# Antibody variants against a Pandoraea DUF1653 domain-containing protein

Target, the DUF1653 domain-containing protein from Pandoraea: MLSNVPVSSAESTPEIEAFRPGVYRHYKGNCYLALGIARADETDEPVVVYTRLYPREGLPMSTRLLRIWNEPVMTDDGPVARFTYIGHTTPAA

Starting antibody Fv, numbered sequentially along each chain: VH: EVQLVQSGAEVKKPGESLKISCKGSGYTFTDFFIGWVRQMPGKGLEWMGDIFPDDSTIYYSEKFKVQVTISADKSISTAYLQWSSLKASDTAMYYCARVDPEKGGAMDYWGQGTLVTVSS VL: DIVMTQTPLSLSVTPGQPASISCRSSQSLKDYDGDKNLHWYLQKPGQSPQLLIYEISNRFEGVPDRFSGSGSGTDFTLKISRVEAEDVGVYYCMQNKQFPYTFGQGTKVEIK

Co-folded model of the target and the binder:
Amino acid sequence: MLSNVPVSSAESTPEIEAFRPGVYRHYKGNCYLALGIARADETDEPVVVYTRLYPREGLPMSTRLLRIWNEPVMTDDGPVARFTYIGHTTPAA
Amino acid sequence: EVQLVQSGAEVKKPGESLKISCKGSGYTFTDFFIGWVRQMPGKGLEWMGDIFPDDSTIYYSEKFKVQVTISADKSISTAYLQWSSLKASDTAMYYCARVDPEKGGAMDYWGQGTLVTVSS
Amino acid sequence: DIVMTQTPLSLSVTPGQPASISCRSSQSLKDYDGDKNLHWYLQKPGQSPQLLIYEISNRFEGVPDRFSGSGSGTDFTLKISRVEAEDVGVYYCMQNKQFPYTFGQGTKVEIK
């Protein structure tokens, strides 16, 4: 099977097409800047490339599988977004 | 300087309604969740739910979801915990706390508590 | 629900001696966010709870360095290197990895 088929706009999934780069708030309250979607070399799976917008030790940039980024958090009122899109800028300080 | 000041103790009868308050000061109220914690007499701590006052996002513990309503009025920096019909089993101390996202969601500052007593 | 189990439930300590409190979770508290989802609180007699340690091992402001936290996964420990009279109260661990957030049942620390 061809495991290294090139990624193109014609091969994008609805989840990739729906993704919006910009500022997100995690359900615990911290904000992150999502830079975009990258392809994980090992698996060909889409990953969100993002950076934290708050101070903390260690590397500020991370990747996360797009399906995990979009995975809901279960609450009493049903599923809620793990990351909520809030725009292209951080909330006013 | 961060303070959470709760409304005073309440003595109620079963079936009555009640709304208790938690007023935050000394910080930007809309930047933090407010959590509610119940402590029944002689017992430990139970998380009831959190509210983000900026957009009114609320997370309830399923145990408390139908028993209470959590709300906030960000214009006066105040969160609320509300019962439409109190039961004797609601007798407890109720705390509010500021939930700090930069401390991993730890509750860093707590109100003084509101004692609610429900008896016939 | 994630069950948090503390041991011991009660601890009588001679002043100046160390104390150690164990907290075990029924599931791993690691998550994809890298967040450390375990925090420690102290409730002194007649007072509100207060934050001691956040994210497993970080002391909150004003907490003396005789308090330390450690652990990972499902096993966590709070240590007091030299217990003082002001350390009396009930210690709670708390997880916020998943809803509902849950506390341990508490460890009462007394001076003997």
């Amino acid at each position: 099977m061809l495991s290294n088929v090139p990624v193109s706009s014609a091969e994008s999934t609805p989840e990739i097409e729906a993704f919006r780069p910009g500022v997100y708030r995690h359900y615990k309250g911290n904000c992150y800047l999502a830079l975009g979607i990258a392809r994980a070399d090992e698996t060909d799976e889409p990953v969100v490339v993002y950076t934290r917008l708050y101070p903390r030790e260690g590397l500020p940039m991370s990747t996360r599988l797009l399906r995990i980024w979009n995975e809901p958090v279960m609450t009493d009122d049903g599923p809620v977004a793990r990351f909520t899109y809030i725009g292209h800028t951080t909330p006013a300080a | 300087e961060v303070q959470l000041v709760q409304s005073g103790a309440e003595v109620k009868k079963p079936g009555e309604s009640l709304k208790i308050s938690c007023k935050g000061s000394g910080y930007t109220f809309t930047d933090f969740f407010i959590g509610w914690v119940r402590q029944m007499p002689g017992k430990g701590l139970e998380w009831m739910g959190d509210i983000f006052p900026d957009d009114s996002t609320i997370y309830y513990s399923e145990k408390f979801k139908v028993q209470v309503t959590i709300s906030a009025d960000k214009s006066i920096s105040t969160a609320y915990l509300q019962w439409s019909s109190l039961k004797a089993s609601d007798t407890a101390m109720y705390y509010c706390a500021r939930v700090d996202p930069e401390k991993g969601g730890a509750m860093d500052y707590w109100g003084q508590g509101t004692l609610v007593t429900v008896s016939s | 629900d994630i069950v948090m189990t503390q041991t011991p439930l009660s601890l009588s300590v001679t002043p100046g001696q160390p104390a150690s409190i164990s907290c075990r979770s029924s599931q791993s508290l690691k998550d994809y966010d890298g967040d450390k989802n375990l925090h420690w609180y102290l409730q002194k007699p007649g007072q509100s709870p207060q934050l001691l340690i956040y994210e497993i091992s970080n002391r909150f402001e004003g907490v003396p360095d005789r308090f330390s936290g450690s652990g990972s996964g499902t096993d966590f420990t709070l240590k007091i290197s030299r217990v003082e009279a002001e350390d009396v109260g009930v210690y709670y661990c708390m997880q916020n990895k998943q809803f509902p957030y849950t506390f341990g049942q508490g460890t009462k620390v007394e001076i003997k």

Every structure and effect described here comes from computational prediction, not measurement.

## The light-chain loops and heavy CDR-H3

The first mutant changes F to Y at light position 99, where the ring rests against target Y27, V73 and T75. Does this leave the target bound more firmly than the starting design, its parent, does?

No, far less firmly, by prediction. The mutant cannot be placed reliably on the target, so its contacts are unknown. Tyrosine adds only a hydroxyl, which may be costly to bury against this largely nonpolar patch.

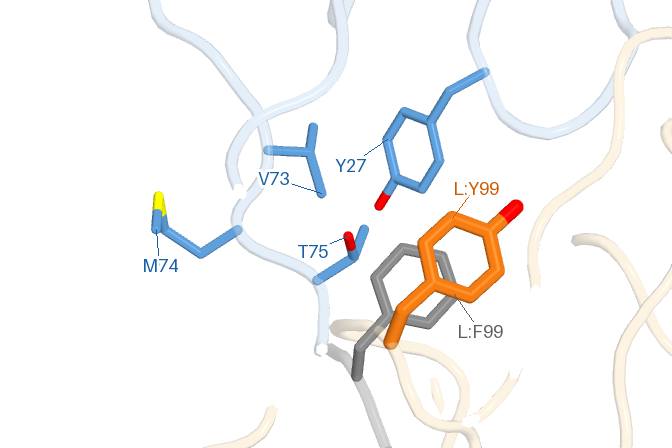
F to Y at light position 99 beside target Y27, V73 and T75, with the old side chain gray, the new one orange and the target's residues blue. In every panel, a dashed line is a polar contact in that particular model; the discussion ignores those that don't recur across predictions.

This mutant pairs E to D at heavy position 102 with Y to F at light position 32. The glutamate lies against target Y54, and the tyrosine against target R64 and I68. Is a colleague justified in expecting poorer binding?

Yes, predicted binding is far poorer. No dependable model of the complex emerges, and the cost of shortening the acid cannot be separated from that of removing the hydroxyl.

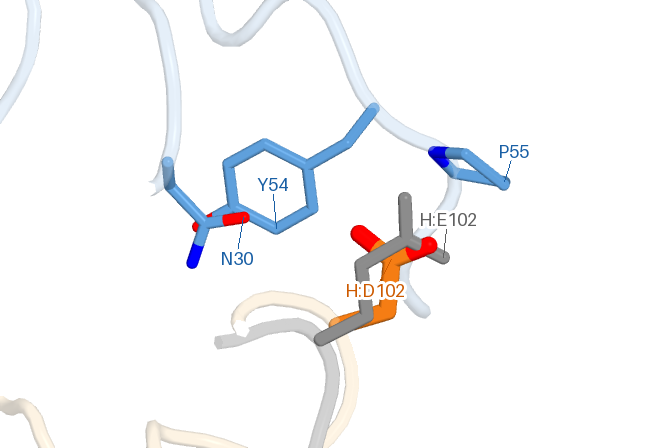
E to D at heavy position 102, near target N30, Y54 and P55.

Is E to Q at heavy position 102, the residue leaning on target Y54, a gain or a loss?

Seemingly a gain in predicted binding, and this mutant becomes the parent. Glutamine meets target Y54 as glutamate does. It keeps the length and sheds the charge, which probably makes it easier to shelter from water beside an aromatic ring.

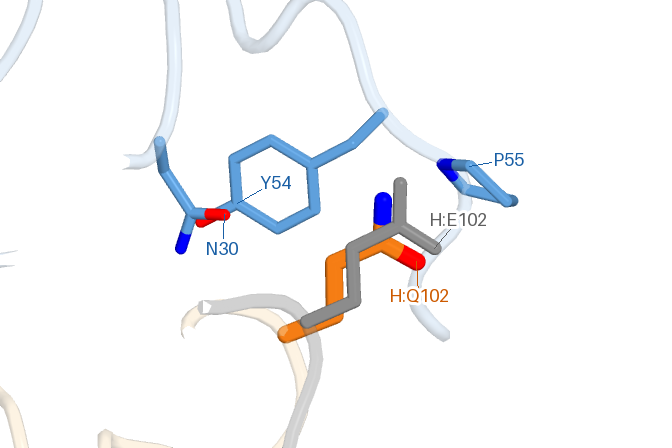
E to Q at heavy position 102, near target N30, Y54 and P55.

Light D33 hydrogen bonds to target H26 and forms salt bridges with target R64 and R82. Does D to W at position 33 favor binding or disfavor it?

It strongly disfavors it in the prediction. Tryptophan touches target Y50, R64, W69, R82 and F83, but the hydrogen bond and salt bridges are gone, and heavy-chain contacts rearrange too. Broad contact apparently cannot replace a negative charge between arginines.

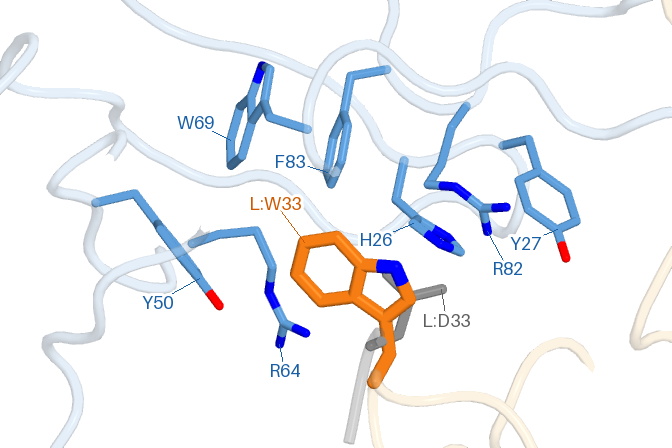
D to W at light position 33, among target H26, Y50, R64, W69, R82 and F83.

## Heavy CDR-H2 and light CDR-L1

Heavy F52 sits against target R25. Is F to D at position 52 predicted to improve on the parent?

No, it is a step backward. An acid might seem a natural partner for arginine, but this aspartate makes no lasting contact with the target. It is probably too short, whereas the ring offers the arginine a broad face to lie on.

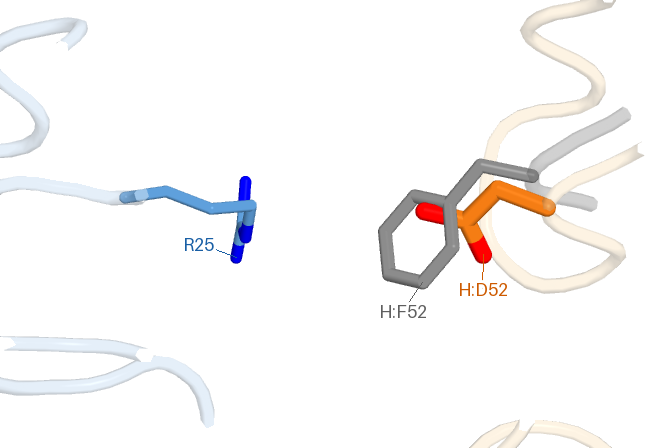
F to D at heavy position 52, beside target R25.

Light Y32 touches target I68 and hydrogen bonds through its backbone to target R64. If the parent acquires Y to R at position 32, which way does binding move?

Upward, the prediction says, and the edit is carried forward. Arginine keeps the contact with target I68, reaches target R82 and forms a salt bridge with target E71. Light D35 also gains a salt bridge with target K28. These pairings likely outweigh the nearby positive charge of target R67.

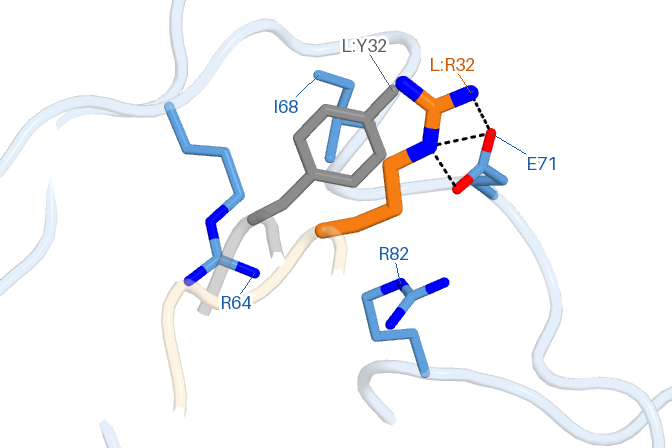
Y to R at light position 32, among target R64, I68, E71 and R82.

Consider D to L at heavy position 54 together with D to Y at light position 33. The heavy aspartate only grazes target R25, while the light one engages target H26, R64 and R82. Is the target now held more firmly?

No, the predicted hold is much weaker. Leucine merely brushes target R25 and P91. Tyrosine hydrogen bonds to target E71 and R82 but cannot replace the salt bridges. That echoes the tryptophan mutant at light position 33, although the heavy edit may share the blame.

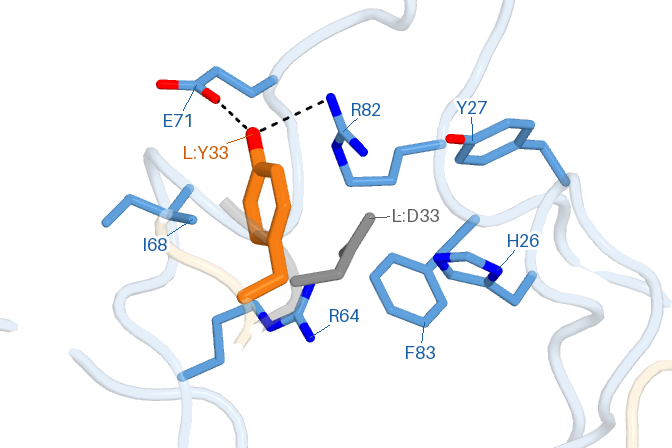
D to Y at light position 33, among target H26, R64, I68, E71 and R82.

Light R32 pairs with target E71 and lies along target I68 and R82. A colleague thinks R to W at position 32 will weaken binding. Does the prediction agree?

Yes, and the loss is large. The mutant has no trustworthy placement on the target. Tryptophan cannot form the salt bridge, and its rigid bulk may fit poorly where a flexible arginine lies.

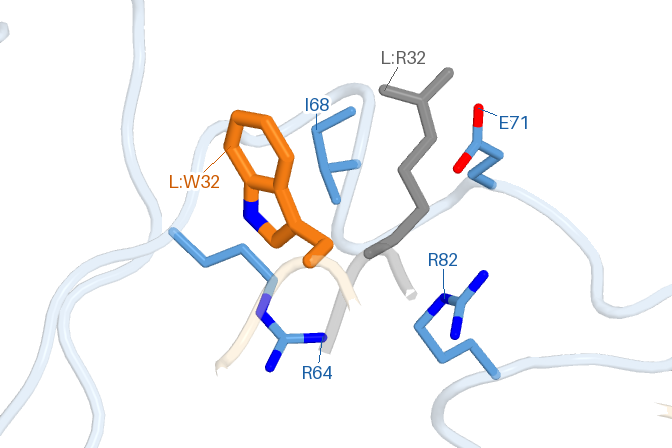
R to W at light position 32, among target R64, I68, E71 and R82.

## Heavy CDR-H1 and light CDR-L1

Heavy D31 makes only glancing contact with target A92 and A93. Is D to S at position 31 a gain or a loss?

Seemingly neither: predicted binding is about the same, and the parent keeps its aspartate. Serine skims the same residues, suggesting that this edge of the interface contributes little.

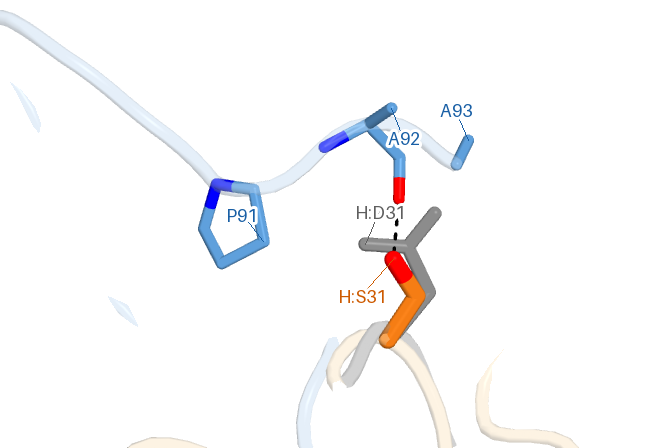
D to S at heavy position 31, near target P91, A92 and A93.

Now D to S at heavy position 31 comes with D to H at light position 35, where the aspartate forms a salt bridge with target K28. Does the pair favor binding or disfavor it?

It sharply disfavors predicted binding. Serine makes no stable contact, and histidine only brushes target H26, K28 and Y32. Since the serine edit is neutral alone, the histidine is the likely cause, presumably through the lost charge pairing.

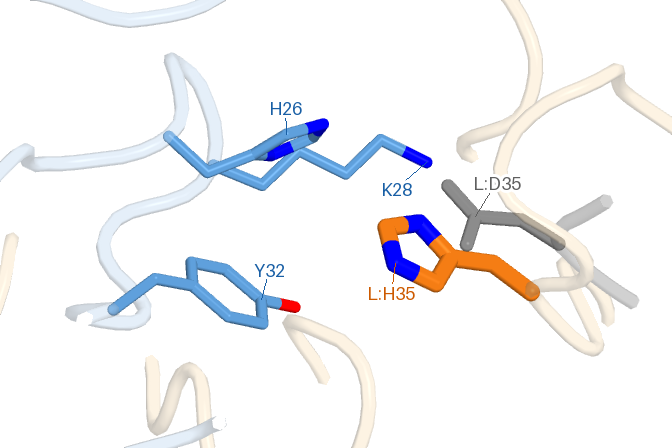
D to H at light position 35, near target H26, K28 and Y32.

Another mutant combines T to V at heavy position 28, which just reaches target A93, with D to W at light position 35, the partner of target K28. Is it predicted to be an improvement?

No, it is a long step backward. Valine has no consistent contact, and tryptophan leans on target H26 and K28 without a salt bridge. Losing the acid is again a plausible explanation, though neither edit is tested alone.

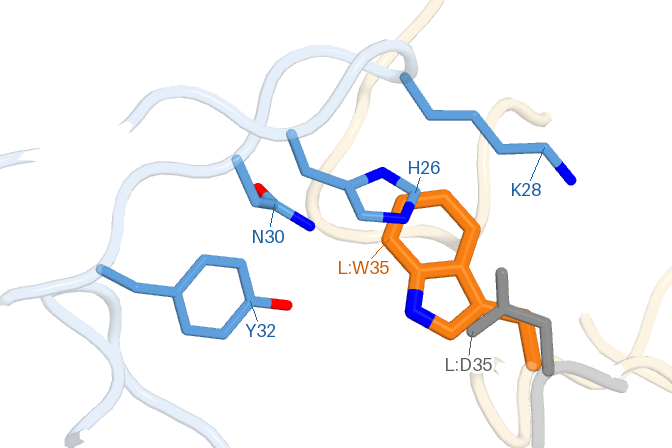
D to W at light position 35, near target H26, K28, N30 and Y32.

## The CDR3 loops and their neighbors

Light F99 nestles against target Y27 and T75. If the parent takes F to L at position 99, which way does binding move?

Steeply downward, by prediction, with no reliable bound arrangement to inspect. Leucine is nonpolar but lacks the ring, while tyrosine has the ring but adds a polar group. Both fare badly, so the site seems to want phenylalanine's particular shape and chemistry.

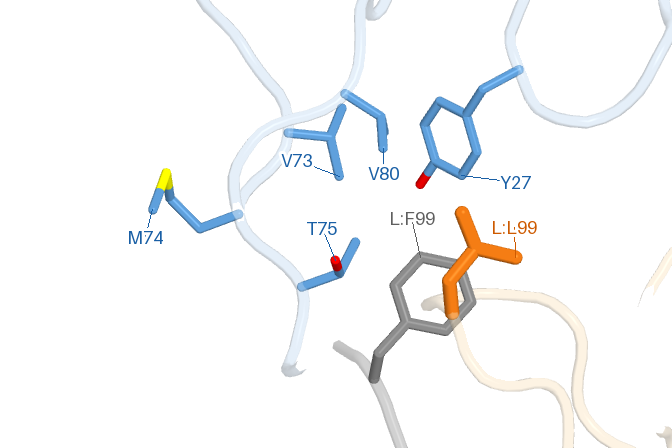
F to L at light position 99, near target Y27, V73, T75 and V80.

Heavy Q102 rests on target Y54. Does Q to G at position 102 leave the target more firmly bound?

No, less firmly, according to the prediction. Glycine's backbone hydrogen bonds to target N30, but the contact with target Y54 disappears. The missing side chain, and perhaps a floppier loop, seem to cost more than the new bond returns.

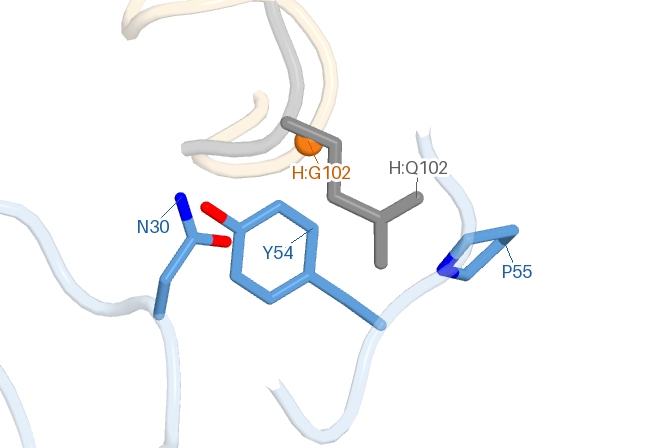
Q to G at heavy position 102, near target N30, Y54 and P55.

Light K97 has only a faint contact with target Y27. Is it true, as a colleague suspects, that K to I at position 97 gives poorer binding than the parent?

Yes, far poorer in the prediction. Isoleucine's backbone hydrogen bonds to target Y27, but heavy Y59 stops resting against that residue, and light D1 comes near the like-charged target D76. Other charge contacts improve, so the contacts do not readily explain so large a loss.

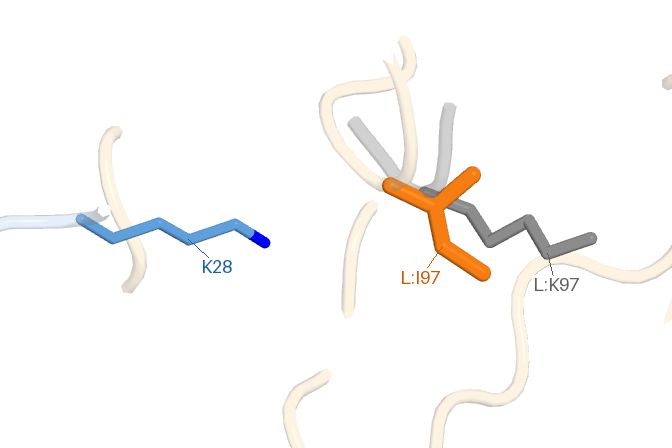
K to I at light position 97, shown with target K28.

Is Q to Y at heavy position 102, which sets a ring where glutamine meets target Y54, a gain or a loss?

Seemingly a loss of predicted binding. Tyrosine touches target N30 and Y54, but neighboring heavy P101 loses its contact with target K28 and its backbone hydrogen bond to target N30. The larger side chain probably nudges the loop out of place.

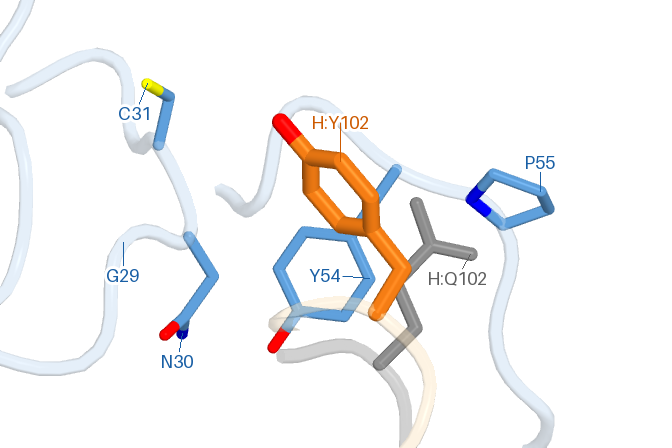
Q to Y at heavy position 102, near target G29, N30, Y54 and P55.

Take D to N at heavy position 54 with G to A at heavy position 105. The aspartate grazes target R25, and the glycine has no regular contact with the target. Do these edits favor binding or disfavor it?

They favor it in the prediction, and both enter the parent. Asparagine only skims target P91, while alanine settles against target K28. The added methyl group may fill a small gap beside the lysine, but no mutant separates the two edits, so neither can take the credit.

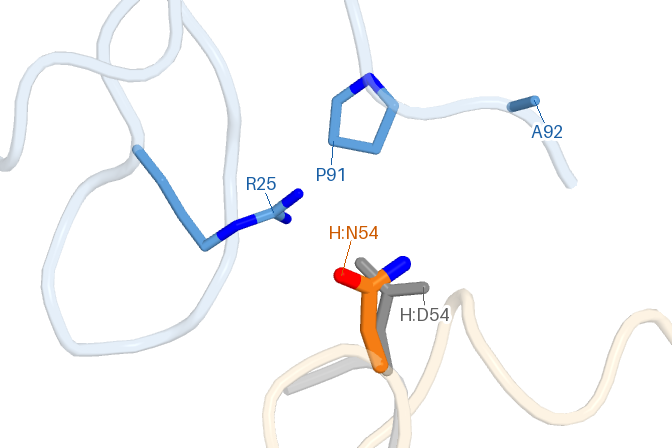
D to N at heavy position 54, near target R25, P91 and A92.

Light N37 hydrogen bonds to target K28. Is N to G at position 37 predicted to improve on the parent?

No, it is a step backward. Glycine keeps no hold on the target, and light R32 loses touch with target R82. The lysine is deprived of a polar partner, which likely accounts for the decline.

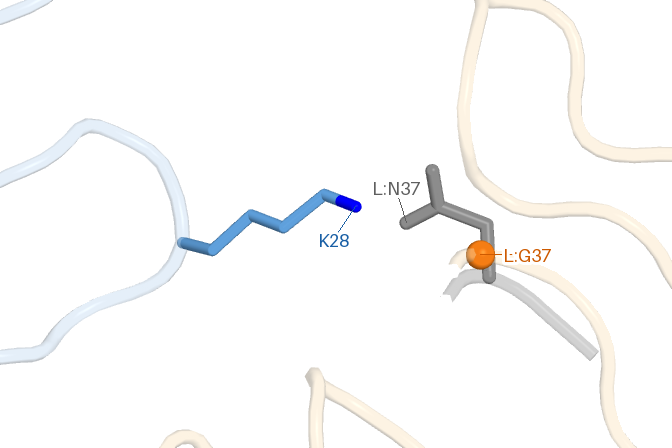
N to G at light position 37, beside target K28.

## The whole interface

The best design carries E to Q at heavy position 102, Y to R at light position 32, D to N at heavy position 54 and G to A at heavy position 105. It is predicted to bind far better than the start, with moderate confidence in the modelled interface.

Its sequence: VH: EVQLVQSGAEVKKPGESLKISCKGSGYTFTDFFIGWVRQMPGKGLEWMGDIFPNDSTIYYSEKFKVQVTISADKSISTAYLQWSSLKASDTAMYYCARVDPQKGAAMDYWGQGTLVTVSS VL: DIVMTQTPLSLSVTPGQPASISCRSSQSLKDRDGDKNLHWYLQKPGQSPQLLIYEISNRFEGVPDRFSGSGSGTDFTLKISRVEAEDVGVYYCMQNKQFPYTFGQGTKVEIK

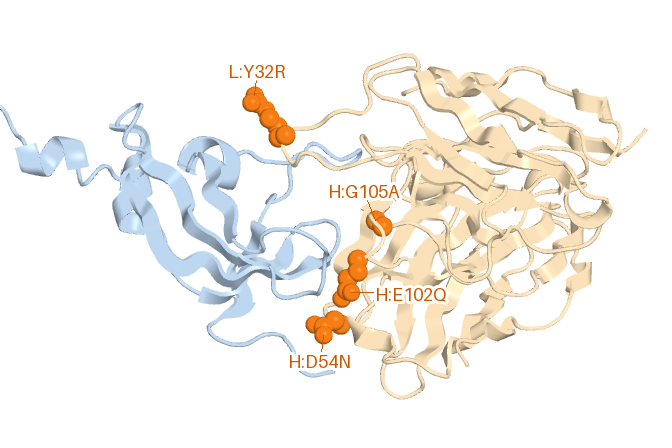
The whole final complex, with the target pale blue, the binder pale orange and the side chains that differ from the start as orange spheres.

The predictions favor a binder that surrounds target K28, with heavy F33, P101 and A105 supplying nonpolar contact and light N37 and the light N96 backbone supplying hydrogen bonds. The alanine is supported only together with heavy N54.

In light CDR-L1 they favor matched charges: arginine at position 32 for target E71, and aspartate at position 33 for target R64 and R82. Aspartate also seems preferred at light position 35, although its salt bridge varies between models.

Elsewhere they favor phenylalanine at light position 99 against target Y27 and T75, phenylalanine at heavy position 52 against target R25, and a neutral, mid-length glutamine at heavy position 102 against target Y54. Light K97 is worth keeping despite its slight contact, whereas heavy position 31 tolerates serine.

The predictions argue against trading the light loop's charged residues for aromatic bulk, stripping contacting side chains down to glycine, or assuming that a conservative edit of light F99 is safe.